Biochemist: The target is the fungal mitochondrial genome maintenance protein MGM101: MPSPSPFVESLADNTSDAAVTDWSRSYHGLSSQPFAPEIAEILQAPLDPGDVEMKPDGIVYLPEIKYRRILNKAFGPGGWGLAPRSETNVGPKIVSREYALVCLGRLVAVARGEQEYFDPNGIPTATEGCKSNALMRCCKDIGVASELWDPRFIREFKAKNCVEVFVEHIPTKRKRKLWRRKDQKFEYPYKE

The starting design is a 64-residue minibinder: GKREIRAEIRRIYRILEKIQRKQDFLEFDFPSPPGPAVQRDLRAYNRQNRALVARVERLERLLQ

Where does it sit?

Structural biologist: Its first helix runs past the target's Phe118, Pro171, Arg174 and Arg176. A connecting loop lies near target Tyr61 and Gln115, and the second helix reaches target Thr125 and Tyr188. All structures and binding effects here are computed, not measured. Each variant is compared with the reference, the best design so far.

Biochemist: What does F28M do, in the first helix?

Structural biologist: Phe28 rests against target Pro56, Asp57, Arg176 and Leu178. Predicted binding is greatly improved, making this the reference. Met28 touches only Pro56, and some hydrogen bonds disappear elsewhere, but binder Gln20 and Asp24 now hydrogen-bond to target Tyr190. The slimmer, flexible side chain may let the helix settle differently.

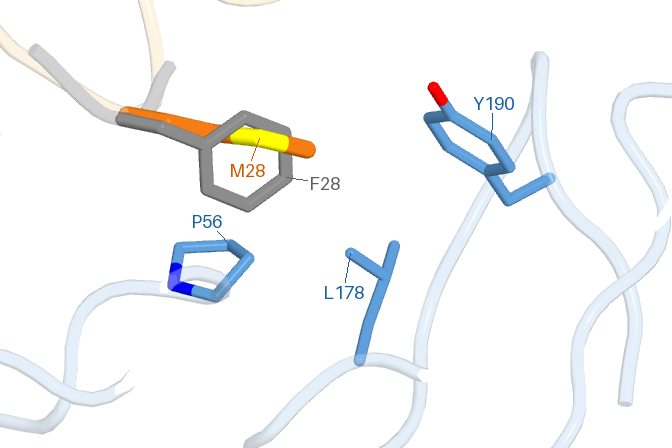
F28M near target Pro56, Leu178 and Tyr190, with the old binder laid onto the new pose; the old side chain is gray, the new one orange and target residues blue. These views use one predicted model apiece and draw its polar contacts as dashes; the text counts only contacts that most of the models share.

Biochemist: And Q20L, in the same helix?

Structural biologist: Gln20 lies against target His169, besides bonding to Tyr190. Predicted affinity is far lower, and no reliable pose emerges. Leucine cannot make that hydrogen bond, which may be the cause.

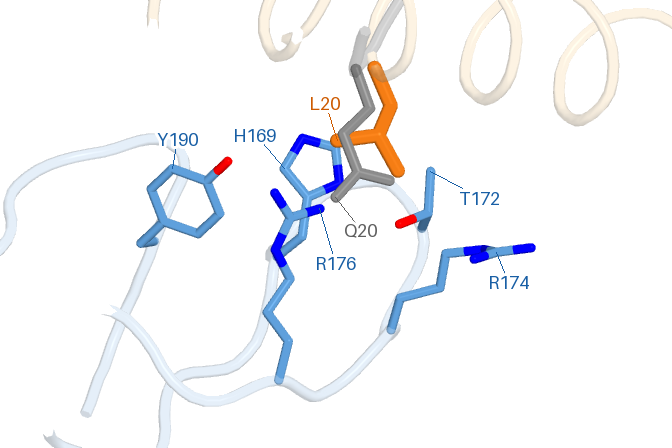
Q20L beside target His169 and Tyr190.

Biochemist: What about Q20R?

Structural biologist: Replacing the same glutamine with arginine is predicted to weaken binding. Arg20 reaches target His169 and Arg174 but lacks the Tyr190 bond. Its positive charge also sits near target Arg174 and Arg176, probably repelling them.

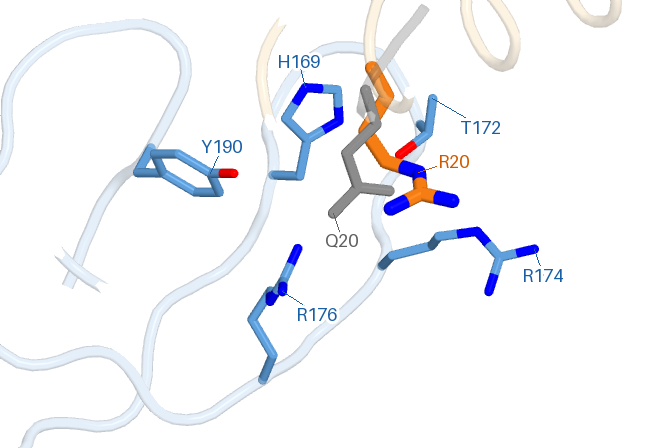
Q20R among target His169, Arg174, Arg176 and Tyr190.

Biochemist: How does L16T/R21Y/K22E fare?

Structural biologist: In the first helix, Leu16 touches target Pro171 and Lys22 touches target Phe118, while Arg21 has no consistent partner. This is expected to be a much weaker binder, with no dependable pose. Threonine offers less hydrophobic surface, and Glu22 could repel target Asp119, but the effects cannot be separated.

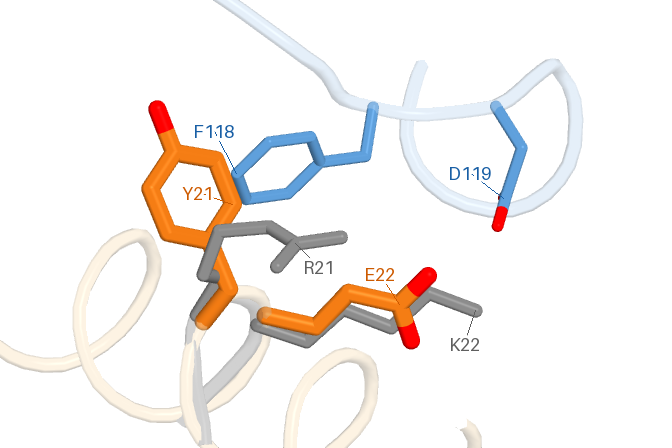
K22E and R21Y near target Phe118 and Asp119, with the variant laid onto the reference pose.

Biochemist: And Y13H/E17M/F30M?

Structural biologist: In the first helix, Tyr13 grazes target Pro171 and Thr172, and Glu17 forms a salt bridge with target Arg174. The loop's Phe30 contacts target Gln115 and Thr125. Predicted binding is reduced. His13 has no stable partner, Met17 touches Thr172 and Arg174 without pairing charges, and Met30 keeps only Gln115. Binder Gln20 also loses its Tyr190 bond. Any of these losses could contribute.

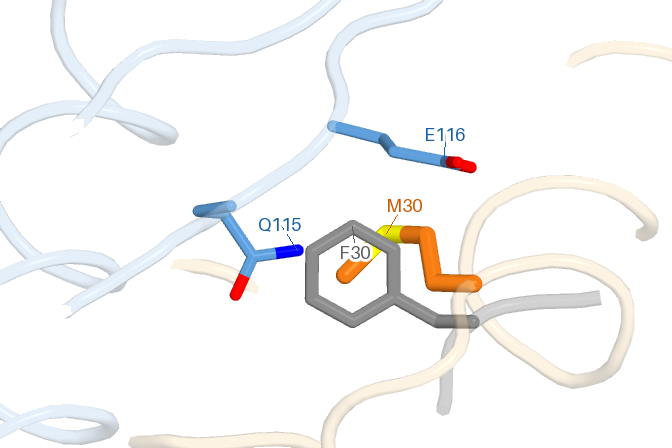
F30M near target Gln115 and Glu116, with the old binder laid onto the new pose.

Biochemist: What happens with D29N, at the end of the first helix?

Structural biologist: Asp29 sits near the similarly negative target Asp57. The substitution is expected to enhance affinity and is carried forward. Asn29 only brushes target Lys55, Gln115 and Glu116, so relief of repulsion seems the likeliest reason, although binder Gln23 also gains contact with target Pro189.

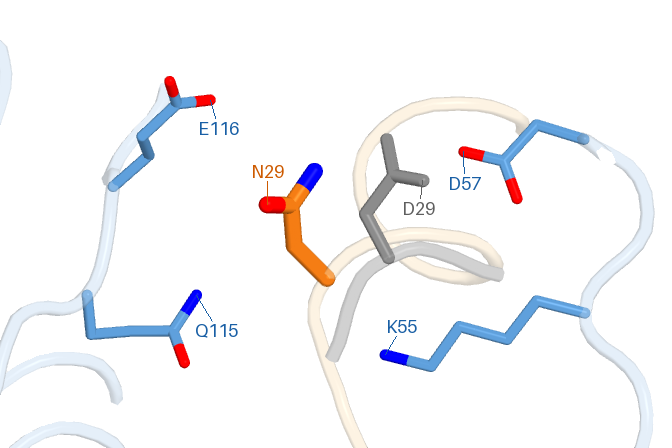
D29N among target Lys55, Asp57, Gln115 and Glu116.

Biochemist: And F30Y?

Structural biologist: Phe30 still leans on target Gln115 and Thr125. Predicted binding is essentially unchanged, so the reference stays. Tyr30 keeps those contacts, bonds through its backbone to target Lys55, and hydrogen-bonds to the backbone of target Ala126. Those bonds may only repay the cost of taking polar groups out of water.

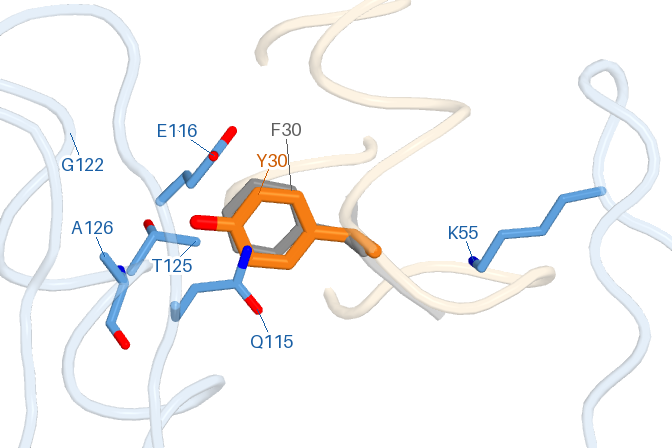
F30Y near target Lys55, Gln115, Thr125 and Ala126.

Biochemist: What about E27M/F30Y/V53E?

Structural biologist: Besides Phe30, this replaces first-helix Glu27, which skims target Pro56, and second-helix Val53, which touches target Pro171. Predicted affinity is higher, and the variant becomes the reference. Met27 nestles against target Pro56 and Tyr190, Tyr30 again bonds to Ala126, and binder Glu53 keeps Pro171 while hydrogen-bonding to target Tyr188. Since F30Y alone is neutral, the gain probably involves one or both of the others.

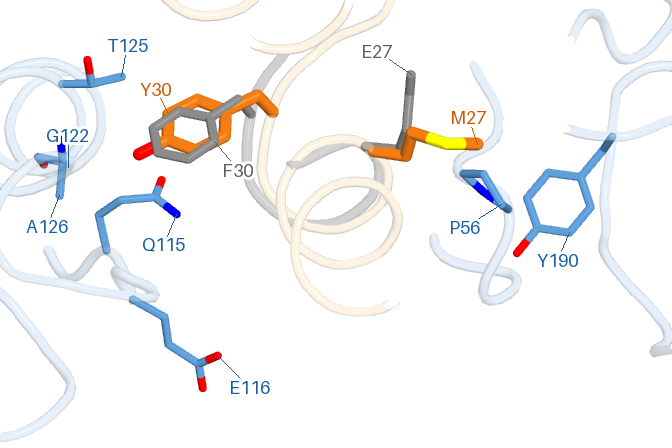
F30Y and E27M near target Pro56, Gln115, Thr125, Ala126 and Tyr190.

Biochemist: How does Q20I/R43K/N49D compare?

Structural biologist: Gln20 has its usual partners, target His169 and Tyr190. In the second helix, Arg43 has no regular contact, and Asn49 lies on target Pro171 and Tyr188. The combination is expected to reduce affinity sharply. Lys43 stays unengaged and Asp49 keeps the same neighbors, while Ile20 retains His169 but loses the Tyr190 bond. That echoes the other replacements of Gln20, though the new charge at 49 could also matter.

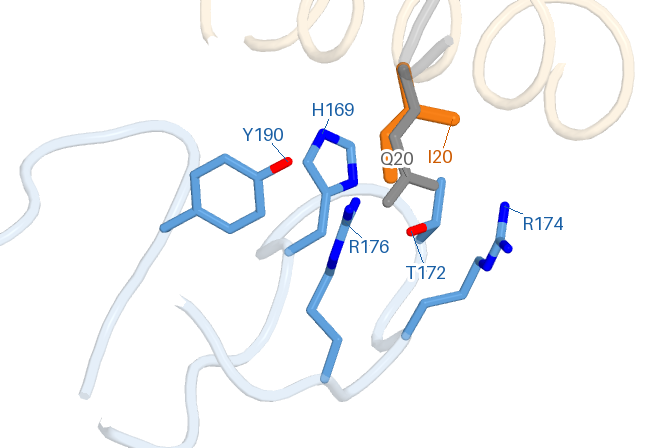
Q20I beside target His169 and Tyr190.

Biochemist: And S32D, in the loop?

Structural biologist: Ser32 hydrogen-bonds through its backbone to target Tyr61. Predicted affinity is about the same, and the reference stands. Asp32 keeps that bond, presumably because it needs no particular side chain.

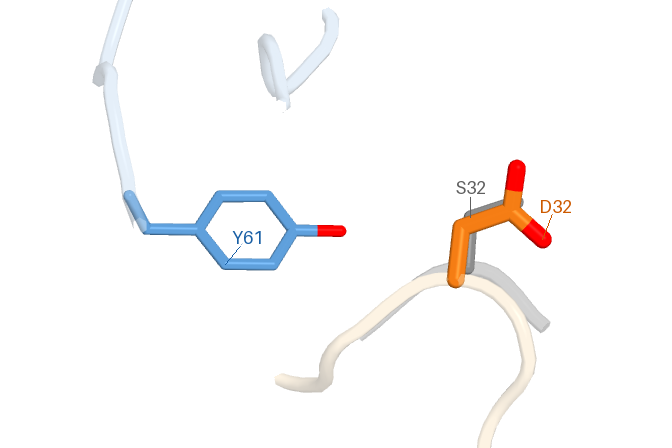
S32D beside target Tyr61.

Biochemist: What does S32D/P34K/A54K do?

Structural biologist: Ser32 has that Tyr61 bond, while neither the loop's Pro34 nor the second helix's Ala54 has a lasting contact. This variant is predicted to strengthen binding and takes over as the reference. Asp32 now lies against target Tyr61, Pro63 and Glu64, bonding to the Glu64 backbone. Lys34 forms a salt bridge with the target's Glu53, and Lys54 stays free. Binder Asn29 gains hydrogen bonds to target Gln115 and Glu116. The new charge pair and a resettled loop are plausible causes, but neither lysine is tested alone.

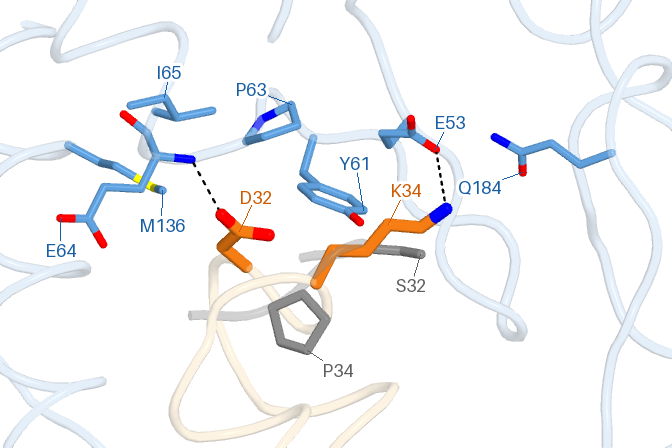
S32D and P34K near target Glu53, Tyr61, Pro63 and Glu64, with the old binder laid onto the new pose.

Biochemist: And K22Q/Y30N/P33S?

Structural biologist: Lys22 touches target Phe118 and now pairs with target Asp119. Tyr30 spans target Lys55, Gln115, Thr125, Ala126 and Gly129, and the loop's Pro33 rests on target Lys55 and Tyr61. Predicted binding is greatly reduced. Gln22 keeps Phe118 without the salt bridge, while Asn30 and Ser33 scarcely reach the target. Lost loop packing and lost charge pairing may both be responsible.

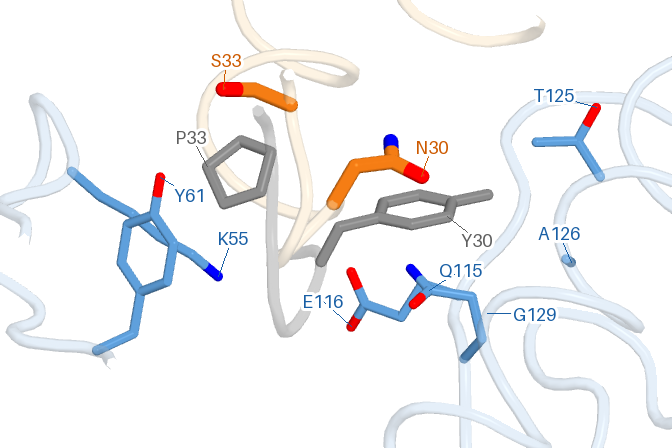
Y30N and P33S near target Lys55, Tyr61, Gln115 and Thr125.

Biochemist: What about E17S/F25N/R50M?

Structural biologist: Glu17 pairs with target Arg174, and first-helix Phe25 covers target Glu116, Tyr117 and Phe118. Second-helix Arg50 lies against target Tyr188, bonding to it through the backbone. Predicted binding is roughly unchanged, so the reference remains. Ser17 hydrogen-bonds to Arg174, Asn25 keeps Phe118, and Met50 still touches Tyr188. The contacts are sparser and do not explain why this costs so little.

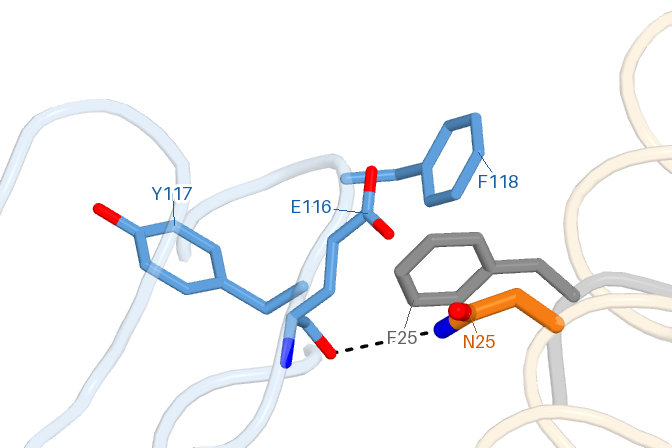
F25N beside target Glu116, Tyr117 and Phe118.

Biochemist: And M27A?

Structural biologist: Met27 now touches only target Pro56. Predicted affinity holds about level, and the substitution is not kept. Ala27 also reaches Pro56, suggesting that a short side chain suffices.

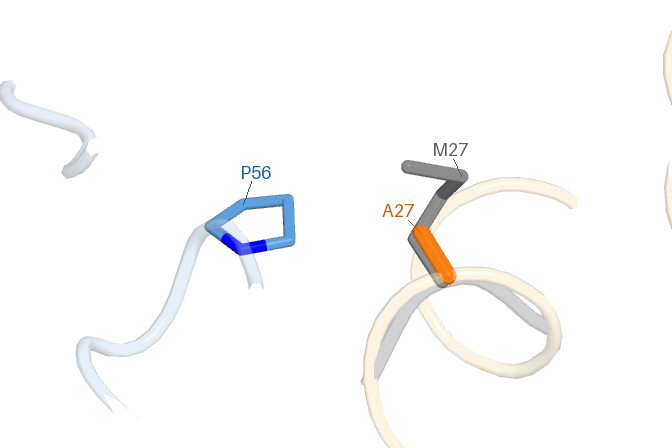
M27A beside target Pro56.

Biochemist: What does R40H do, in the second helix?

Structural biologist: Arg40 has no persistent target contact in this reference. Predicted binding is effectively unchanged, and the reference stays. His40 finds no steady partner either, which probably explains the indifference.

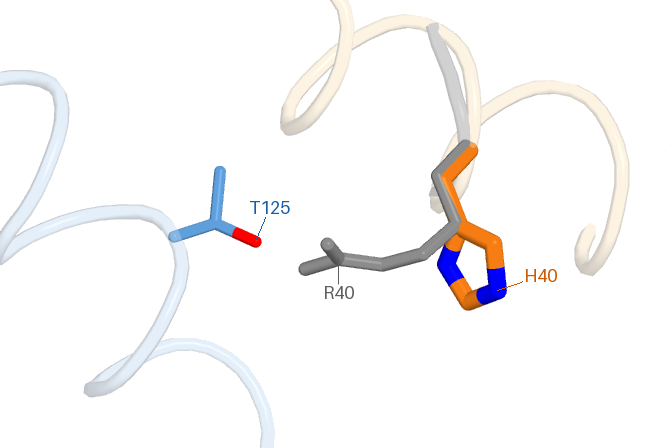
R40H near target Thr125.

Biochemist: Which design comes out best overall?

Structural biologist: The one carrying E27M/F28M/D29N/F30Y/S32D/P34K/V53E/A54K, which has a confidently modelled interface and is expected to be a much stronger binder than the start: GKREIRAEIRRIYRILEKIQRKQDFLMMNYPDPKGPAVQRDLRAYNRQNRALEKRVERLERLLQ

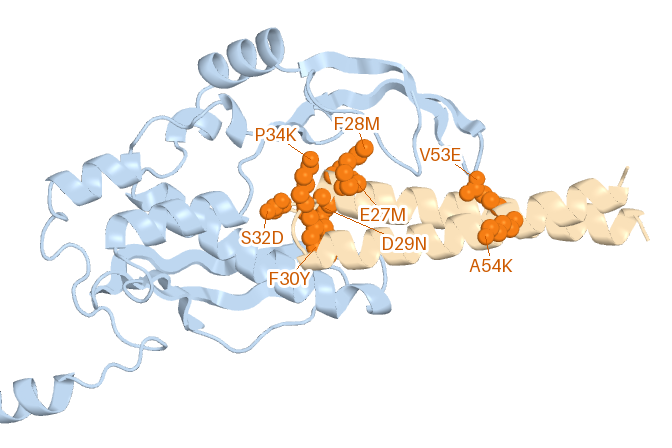
The whole final complex, with the target pale blue, the binder pale orange and side chains that differ from the start as orange spheres.

Biochemist: So what does this target want from a binder?

Structural biologist: The clearest predicted preferences are glutamine at binder position 20, bonding to target Tyr190; methionine over phenylalanine at 28, against target Pro56; and neutral asparagine over aspartate at 29, near target Asp57.

Less certainly, because the evidence comes from combined substitutions, the predictions favor an aromatic ring at 30 against target Gln115 and Thr125, proline at 33 against target Tyr61, and leucine at 16 against target Pro171. They similarly favor lysines at 22 and 34, facing target Asp119 and Glu53, and glutamate at binder position 53, bonding to target Tyr188. Positions 27, 32 and 40 tolerate the single substitutions tried.

The predictions argue against aliphatic or positively charged side chains at 20, negative charge at 29, and shrinking the loop's packing residues while removing the charge at 22.